The target is the COX assembly mitochondrial protein from Malassezia.

Target sequence: MSSENKSRVMSNREYDRFLKDKKLEAFKRCDPLVQEFVHCSQNRLLSVAWACRQQNRNMFNCLREYMSDEAMAKAEKEYLDKNRPSS

Starting nanobody binder, numbered sequentially along the chain: QVQLQESGGGLVQAGGSLRLSCAASGRPDVIPLSGWYRQAPGKERELVATIMPLDATEYADSVRGRFTIARDNAKNTVYLQMNSLNPEDTAVYYCNAFEVDIGKKRVYIYWGQGTQVTVSS

Computed backbone of the complex, before any changes:
Amino acid sequence: MSSENKSRVMSNREYDRFLKDKKLEAFKRCDPLVQEFVHCSQNRLLSVAWACRQQNRNMFNCLREYMSDEAMAKAEKEYLDKNRPSS
Amino acid sequence: QVQLQESGGGLVQAGGSLRLSCAASGRPDVIPLSGWYRQAPGKERELVATIMPLDATEYADSVRGRFTIARDNAKNTVYLQMNSLNPEDTAVYYCNAFEVDIGKKRVYIYWGQGTQVTVSS
Repeated sequence: MSSENKSRVMSNREYDRFLKDKKLEAFKRCDPLVQEFVHCSQNRLLSVAWACRQQNRNMFNCLREYMSDEAMAKAEKEYLDKNRPSS
Repeated sequence: QVQLQESGGGLVQAGGSLRLSCAASGRPDVIPLSGWYRQAPGKERELVATIMPLDATEYADSVRGRFTIARDNAKNTVYLQMNSLNPEDTAVYYCNAFEVDIGKKRVYIYWGQGTQVTVSS
């Protein structure tokens, strides 16, 4: 019976909260580009992704830097190390 | 898929107040980047207020100082507090929400069905 190994795994609810927090952190770091995208999108009803594709690309290039598979794996490990340290 | 449901519209006398709600369901990862728009009969839809992921807000000049947008992330709900209403505020009010899927590099935009606000003098 190894309940400590299970404690090193986030529940679905915990992971959802962790993911939302990391997405908001990425938006914080990329705020100027997010605002440019938002301002481009405000008067458009159709195909915002097409009509604002440069602003969209700029925003995603920034967001991806903070939320790549590698960055997320590192952040998850750091979260577990801080909140569920193993002995 | 995200579904948005507006509520809180109705008939109110000039000078009165209403609070609109926009509740999101279906996806817990919807980005809290959303806005309120309105469309009066015979007019184009216009932006009323926007709230960004970091709670920065922007308002149309016609509502600045009278309307306040706010978000409750625990309830996945965005509110529009409308004070000092006048007949020119009569419109169908729509909320939207953006879902930013970083993995798929896509933005999805969802709209509610709208809620009628009627301000009588």

All structures and outcomes described here are a model's predictions, plausible but not verified by experiment.

Problem: The first candidate has serine in place of Pro53, a binder CDR2 residue that rests against target Phe27. How does it compare with its parent, the starting design?

Solution: The two come out about level, and the parent stays. Ser53 only grazes target Leu24, Phe27 and Lys28. Binder Val30 and Pro32 take over from Ile31 against target Phe27, which may compensate.

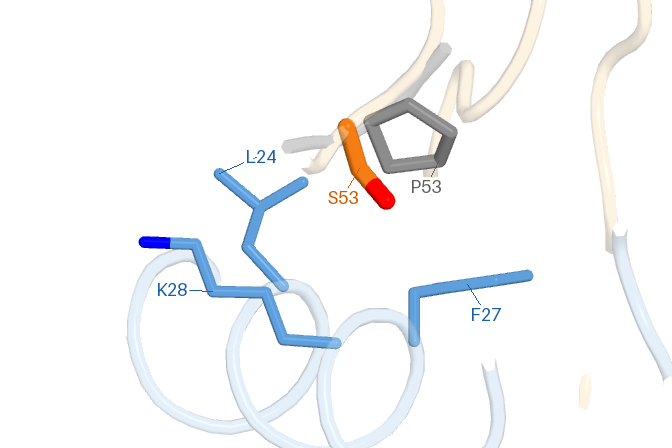
Serine in place of Pro53 near target Leu24, Phe27 and Lys28, with the old side chain gray, the new one orange and target residues blue. Dashes in these pictures mark polar contacts in a single prediction; the description keeps to bonds found in a majority of the models.

Problem: What follows from glutamate in place of Asp29 in CDR1 and isoleucine in place of Arg106 in CDR3? The aspartate brushes target Lys20 and Lys23, the arginine target Phe60.

Solution: The prediction hardly moves, and neither is kept. Glu29 forms a salt bridge with target Lys23, while Ile106 stays marginal. Binder Ile31 loses its packing, possibly cancelling any benefit.

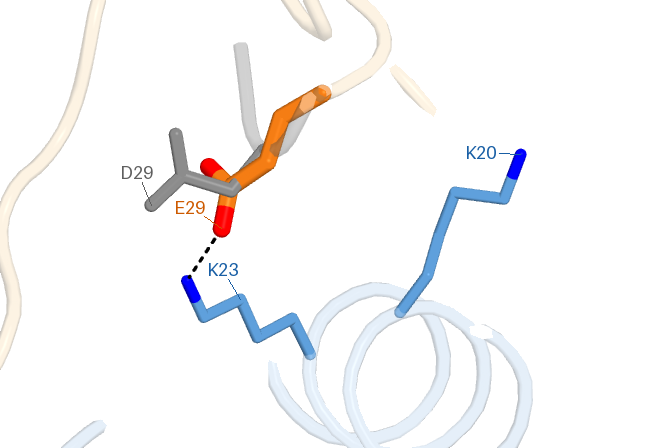
Glutamate in place of Asp29, with target Lys20 and Lys23.

Problem: Binder Pro53 touches target Phe27. In CDR3, Val100 meets target Phe27 and Phe60 and makes a backbone hydrogen bond to Lys23, while Val107 meets target Phe37 and Phe60. What happens with glycine in place of Pro53, threonine in place of Val100 and glutamate in place of Val107?

Solution: The candidate scores below the parent and is dropped. It has no reliable modelled placement. Polar groups facing aromatic rings are a plausible cause, as is a looser CDR2.

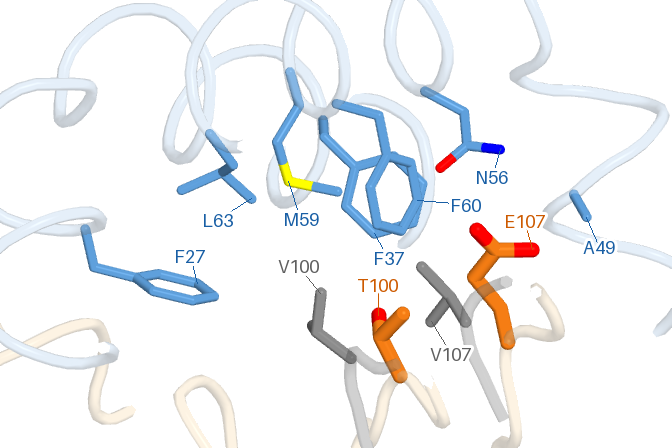
Glutamate in place of Val107 and threonine in place of Val100, overlaid on the parent's pose near target Phe27, Phe37 and Phe60.

Problem: Glu58 in CDR2 hydrogen-bonds to target His39, and Ile102 in CDR3 lies against target Leu63 and Met67. How does the binder fare with aspartate in place of Glu58 and serine in place of Ile102?

Solution: This is a predicted loss, so the parent stands. The model cannot place the binder with confidence. Both side chains shrink, and either may fall short of its partners.

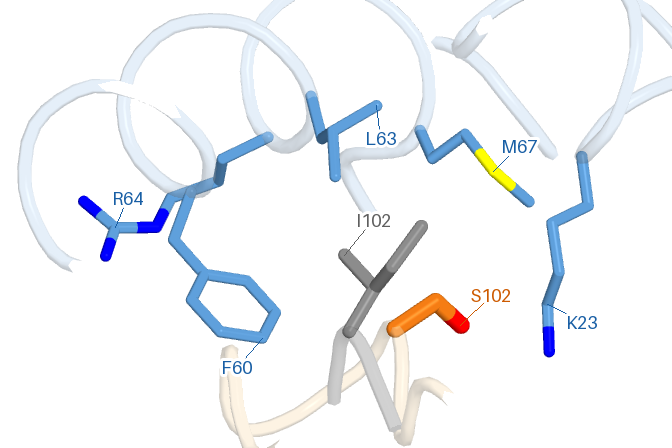
Serine in place of Ile102, overlaid on the parent's pose near target Leu63, Arg64 and Met67.

Problem: In CDR3, Phe98 sits against target Phe37 and Ser41, and Asp101 skims target Phe60. What comes of proline in place of Phe98 with histidine in place of Asp101?

Solution: The modelled interface deteriorates, and both are discarded. No clear binding arrangement emerges. Proline removes an aromatic ring and constrains the backbone, though the histidine could also be responsible.

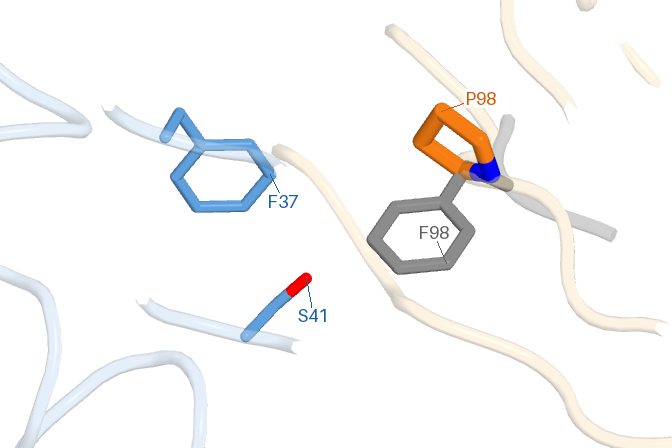
Proline in place of Phe98, with target Phe37 and Ser41.

Problem: Leu54 in CDR2 leans on target Lys28 and Asp31. What does glutamine in place of Leu54 do?

Solution: It roughly ties with the parent, which is retained. Gln54 keeps both contacts and hydrogen-bonds to the backbone of target Lys28. That bond may only repay the cost of taking an amide out of water.

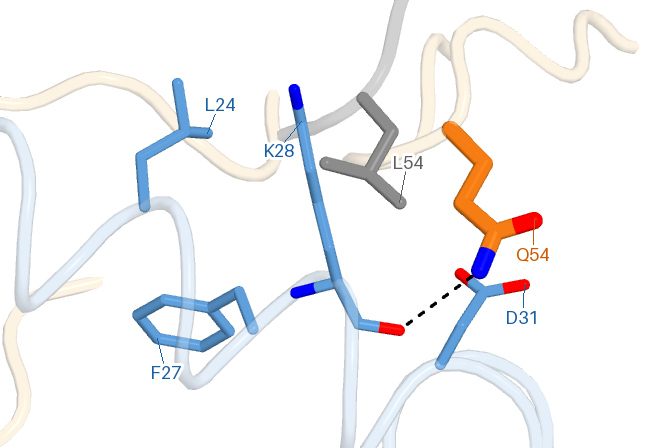
Glutamine in place of Leu54, with target Leu24, Phe27, Lys28 and Asp31.

Problem: Pro28 in CDR1 makes a backbone hydrogen bond to target Lys20. Binder Pro53 meets target Phe27, and binder Val107 target Phe37 and Phe60. What about lysine in place of Pro28, phenylalanine in place of Pro53 and methionine in place of Val107?

Solution: The candidate comes out behind in the prediction and is set aside. Its position on the target is uncertain, so contacts cannot show which substitution is costly.

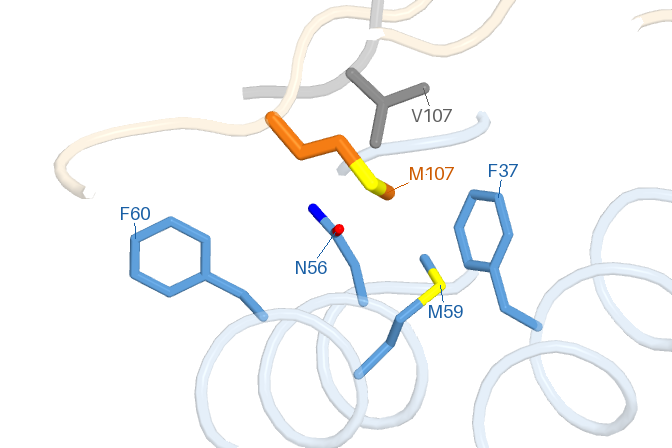
Methionine in place of Val107, with target Phe37, Asn56, Met59 and Phe60.

Problem: Binder Val100 contacts target Lys23, Phe27 and Phe60, and binder Val107 contacts target Phe37 and Phe60. What results from leucine in place of Val100 and phenylalanine in place of Val107?

Solution: The modelled interface improves, making this the new parent. Leu100 loses the backbone hydrogen bond to target Lys23 but adds Met59, and Phe107 extends to target Val48, Ala49 and Asn56. Together, the larger nonpolar side chains probably cover this hydrophobic surface more fully.

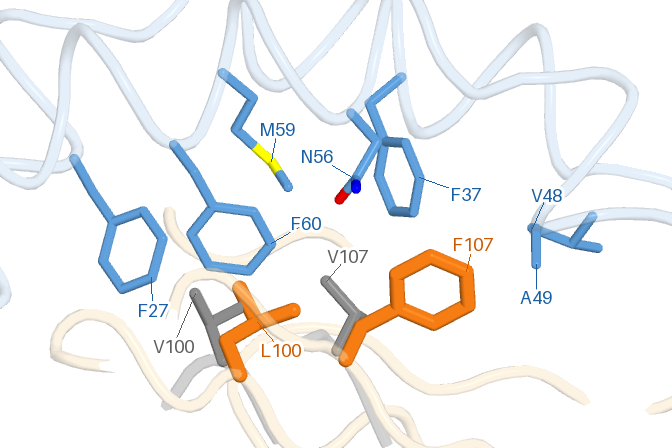
Phenylalanine in place of Val107 and leucine in place of Val100, with target Phe27, Phe37, Val48, Met59 and Phe60.

Problem: Binder Asp101 has only glancing contact with target Phe60. What is the effect of glycine in place of Asp101?

Solution: A large predicted loss rules it out. The model finds no dependable arrangement. The aspartate's slight contact does not explain this; it may instead support a CDR3 shape that flexible glycine cannot hold.

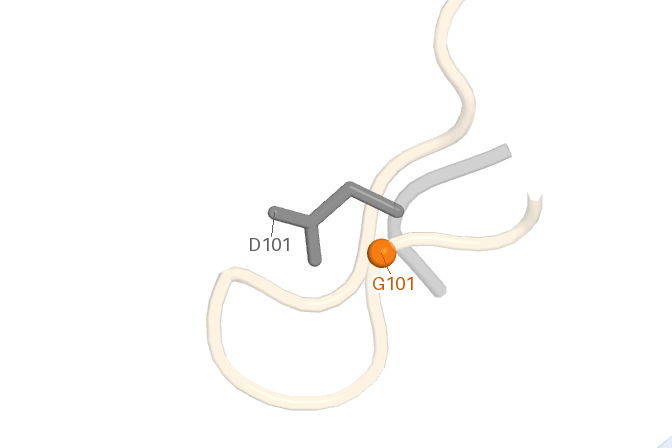
Glycine in place of Asp101, with no target residue near enough to draw.

Problem: Binder Phe98 presses against target Phe37 and Ser41. How does asparagine in place of Phe98 fare?

Solution: It scores far below the parent and is dropped. No convincing complex forms in the model, probably because a small polar amide cannot supply the nonpolar packing at the base of CDR3.

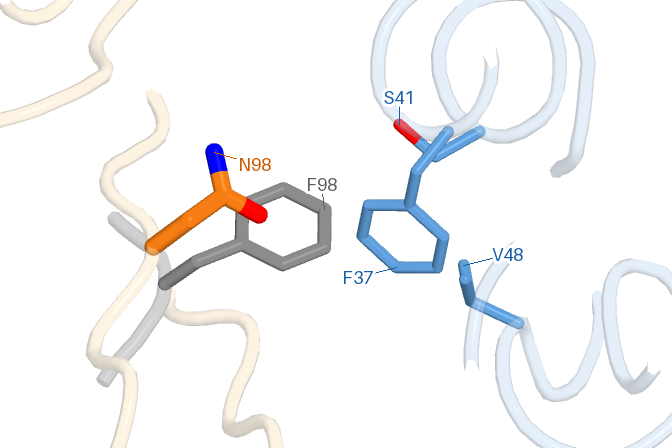
Asparagine in place of Phe98, with target Phe37, Ser41 and Val48.

Problem: In this parent, binder Pro53 touches target Phe27 and Val34. What happens with asparagine in place of Pro53?

Solution: The modelled interface deteriorates sharply, so proline stays. The binder's placement becomes unreliable. Since serine is tolerated in the earlier parent, losing proline is probably not the whole cause; the larger polar group may fit this nonpolar spot poorly.

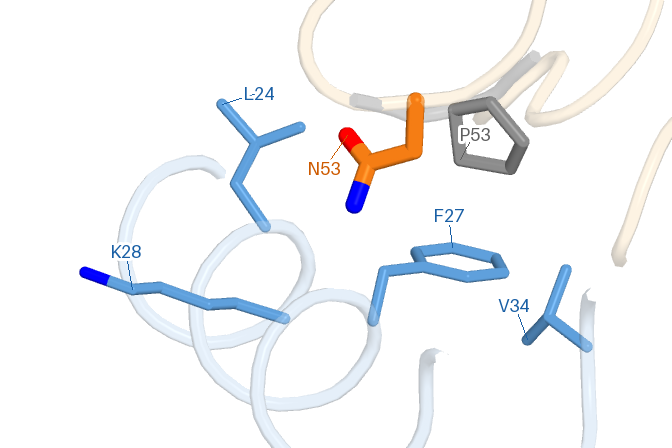
Asparagine in place of Pro53, with target Leu24, Phe27, Lys28 and Val34.

Problem: Binder Asp101 grazes target Phe60. Binder Ile102 lies against target Leu63, Arg64 and Met67, with a backbone hydrogen bond to Arg64. What do methionine in place of Asp101 and leucine in place of Ile102 bring?

Solution: The pair comes out far behind in the prediction and is discarded. With no trustworthy pose, the cause remains open: methionine may disturb the loop, or leucine's different branching may spoil the fit.

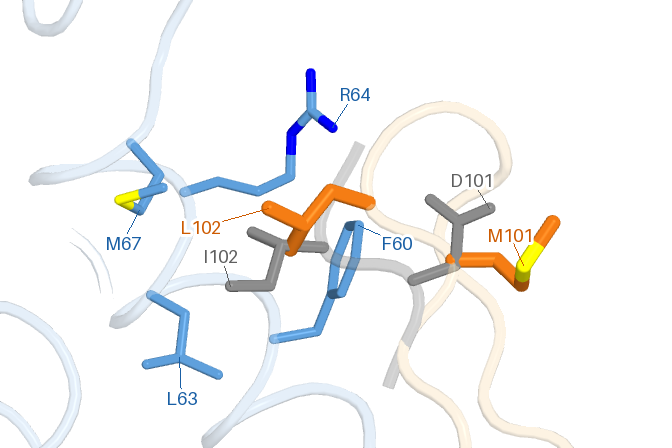
Leucine in place of Ile102 and methionine in place of Asp101, with target Phe60, Leu63, Arg64 and Met67.

Problem: Binder Phe107 spans target Phe37, Val48, Ala49, Asn56 and Phe60. What follows from alanine in place of Phe107?

Solution: The prediction is about the same, and the parent keeps phenylalanine. Ala107 still reaches target Phe37 and Phe60, and binder Glu58 gains packing with target His39. The ring's extra reach seems dispensable, hinting that Leu100 matters more to the earlier gain.

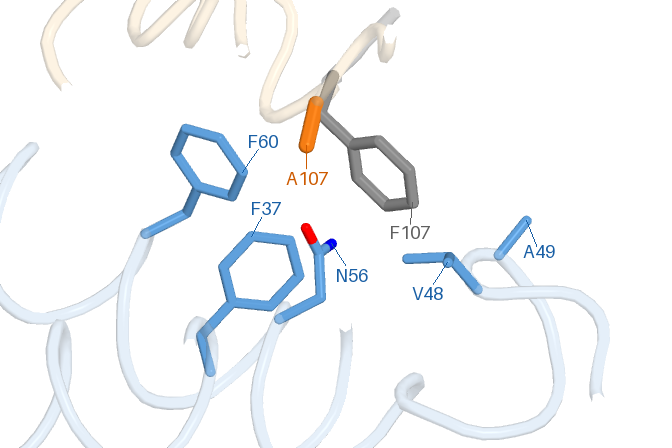
Alanine in place of Phe107, with target Phe37, Val48, Ala49, Asn56 and Phe60.

Problem: Met52 in CDR2 rests on target Gln35 and Val38. What does arginine in place of Met52 do?

Solution: It brings a predicted gain and is carried forward. Arg52 keeps the contact with target Gln35 and forms a salt bridge with Asp31. Nearby, binder Glu58 gains a hydrogen bond to target Gln35, while binder Thr50 loses one to target Gln42. The charge pairing, unavailable to methionine, is the likely benefit.

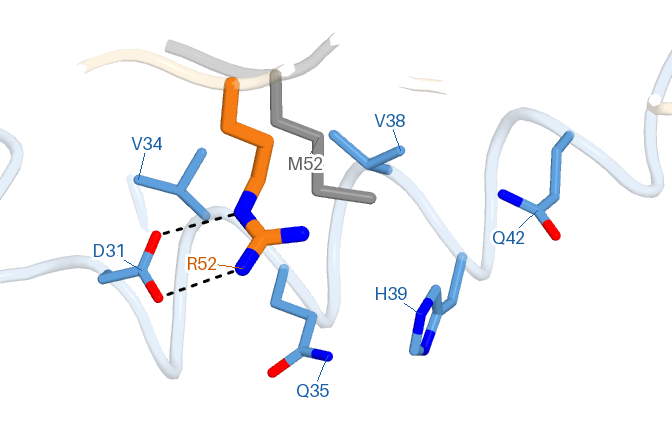
Arginine in place of Met52, with target Asp31, Gln35 and Val38.

Problem: Binder Asp101 still just brushes target Phe60. How does asparagine in place of Asp101 compare?

Solution: The candidate is level with the parent and is not adopted. Asn101 makes the same faint contact. Given the glycine result, aspartate's shape or hydrogen bonding probably matters more than its charge.

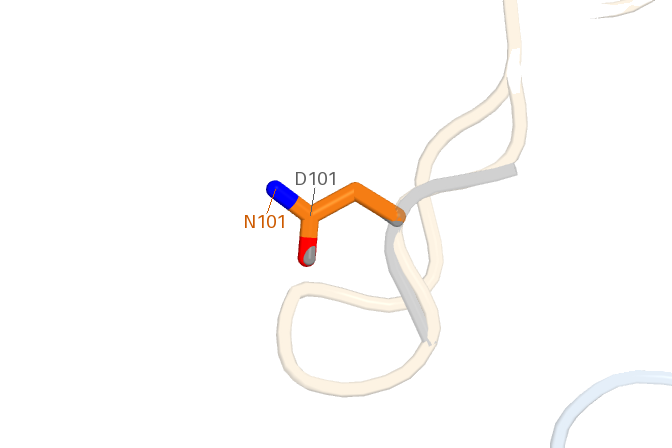
Asparagine in place of Asp101, with no target residue near enough to draw.

Problem: Lys105 in CDR3 lies along target Phe60 and Arg64, close to the latter's positive charge, and hydrogen-bonds to target Asn61. What comes of tyrosine in place of Lys105?

Solution: Little changes in the prediction, so lysine remains. Tyr105 preserves the packing and hydrogen bond without the charge, suggesting that the repulsion costs little.

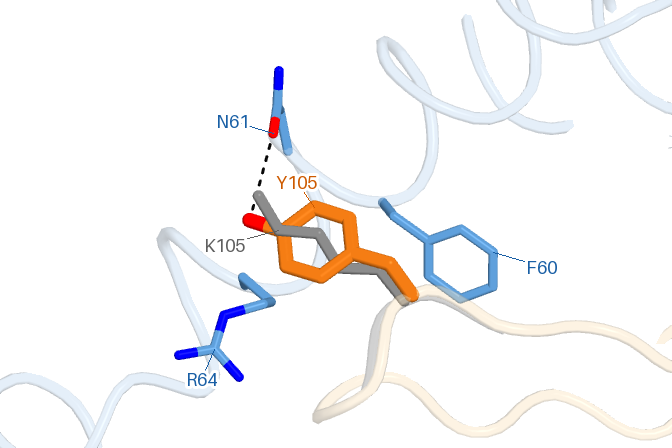
Tyrosine in place of Lys105, with target Phe60, Asn61 and Arg64.

Problem: Binder Phe98 meets target Phe37 and Ser41, and binder Lys105 meets target Phe60, Asn61 and Arg64. What about serine in place of Phe98 with glutamate in place of Lys105?

Solution: The result is a predicted loss, and neither is kept. Glu105 forms a salt bridge with target Arg64, but binder Ile102 and Gly103 lose contacts with that arginine, and Ser98 has no lasting partner. The lost packing probably outweighs the new charge pair.

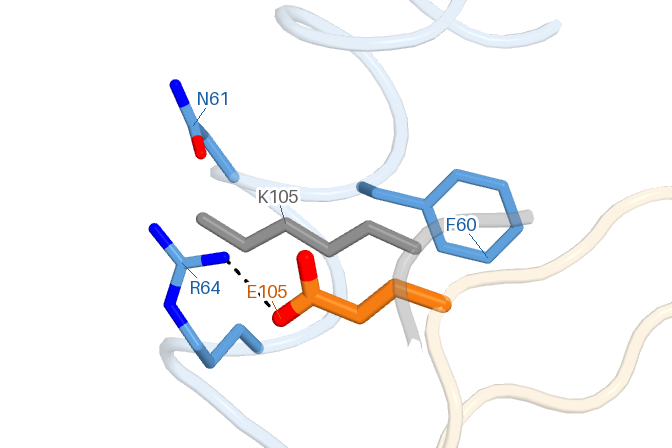
Glutamate in place of Lys105, with target Phe60, Asn61 and Arg64.

Problem: In CDR1, Pro32 touches target Phe27 and Ser34 has no steady contact, while binder Leu54 meets target Leu24 and Lys28. What happens with alanine in place of Pro32, methionine in place of Ser34 and phenylalanine in place of Leu54?

Solution: The candidate comes out ahead in the prediction and becomes the parent. Phe54 adds target Phe27 and Asp31, Ala32 keeps its position's contact, and Met34 has none. Elsewhere, binder Asp29 pairs with target Lys23 and framework Tyr37 hydrogen-bonds to target Gln42, while binder Leu33 and Glu58 lose contacts. The broad ring plausibly helps, but its share is not isolated.

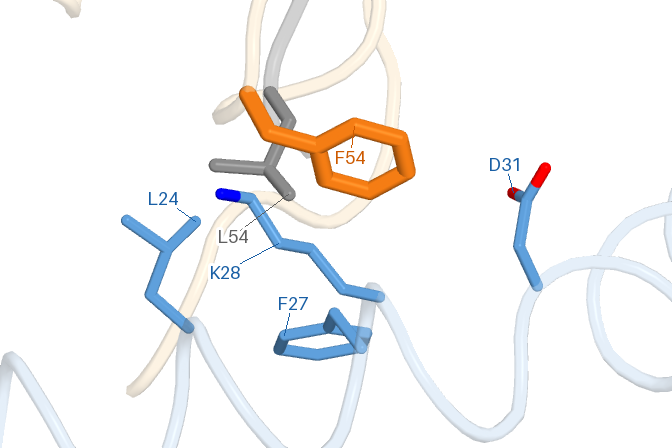
Phenylalanine in place of Leu54, with target Leu24, Phe27, Lys28 and Asp31.

Problem: Val30 in CDR1 rests on target Lys23 and Phe27, and binder Phe98 on target Phe37, Val38 and Ser41. What results from asparagine in place of Val30 and leucine in place of Phe98?

Solution: This scores above the parent, and both are kept. Asn30 hydrogen-bonds to target Lys23, which loses its salt bridge with binder Asp29. Leu98 holds only target Phe37, while binder Phe107 regains target Phe60. Leucine seems to preserve the nonpolar packing that asparagine and serine cannot supply at 98, though either substitution could drive the gain.

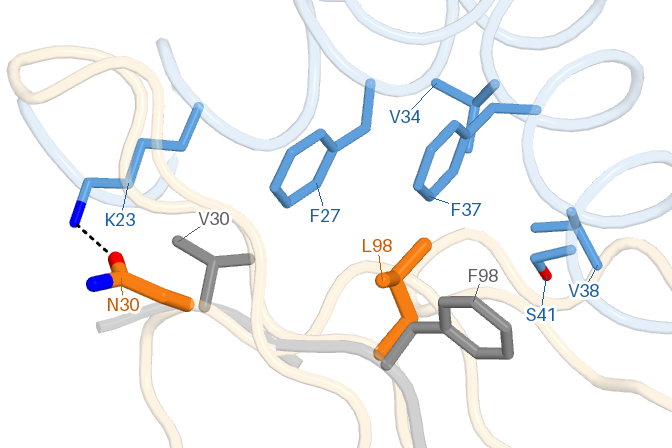
Leucine in place of Phe98 and asparagine in place of Val30, with target Lys23, Phe27, Phe37, Val38 and Ser41.

This last candidate is the best overall and comes out far ahead of the starting design in the prediction. It carries Asn30, Ala32, Met34, Arg52, Phe54, Leu98, Leu100 and Phe107, and its interface is modelled with confidence.

Final sequence: QVQLQESGGGLVQAGGSLRLSCAASGRPDNIALMGWYRQAPGKERELVATIRPFDATEYADSVRGRFTIARDNAKNTVYLQMNSLNPEDTAVYYCNALELDIGKKRFYIYWGQGTQVTVSS

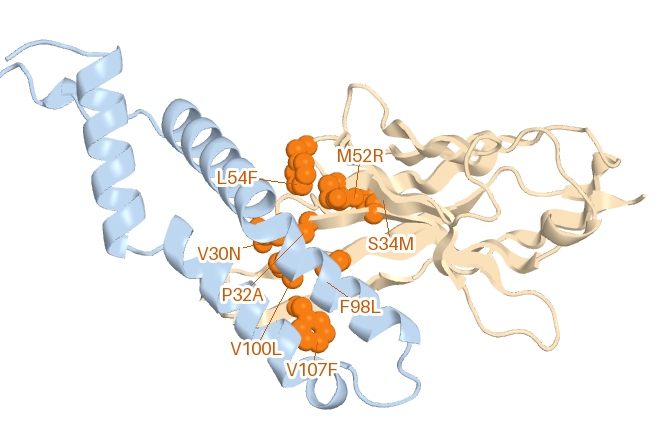
The final complex, with the target pale blue, the binder pale orange and side chains that differ from the start as orange spheres.

The predictions favor a binder that covers the target's helical face around Phe27, Phe37 and Phe60 with nonpolar side chains. In CDR3, that means leucine at 100, leucine or phenylalanine at 98, and Ile102 against target Leu63 and Met67. Position 107 accepts alanine about as well as phenylalanine. In CDR2, Pro53 and Phe54 cover target Leu24 and Phe27.

Around this core, the predictions favor matched polar partners, most clearly Arg52 opposite target Asp31. Binder Asn30, Tyr37 and Glu58 add hydrogen bonds to target Lys23, Gln42 and His39, respectively. A new salt bridge or hydrogen bond does not by itself ensure a predicted gain.

The clearest things to avoid in the binder are asparagine at 53 or 98 and glycine at 101, where aspartate or asparagine is favored despite scarcely meeting the target. Polar replacements at 100, 102 and 107 also look unfavorable, although they appear only alongside other substitutions.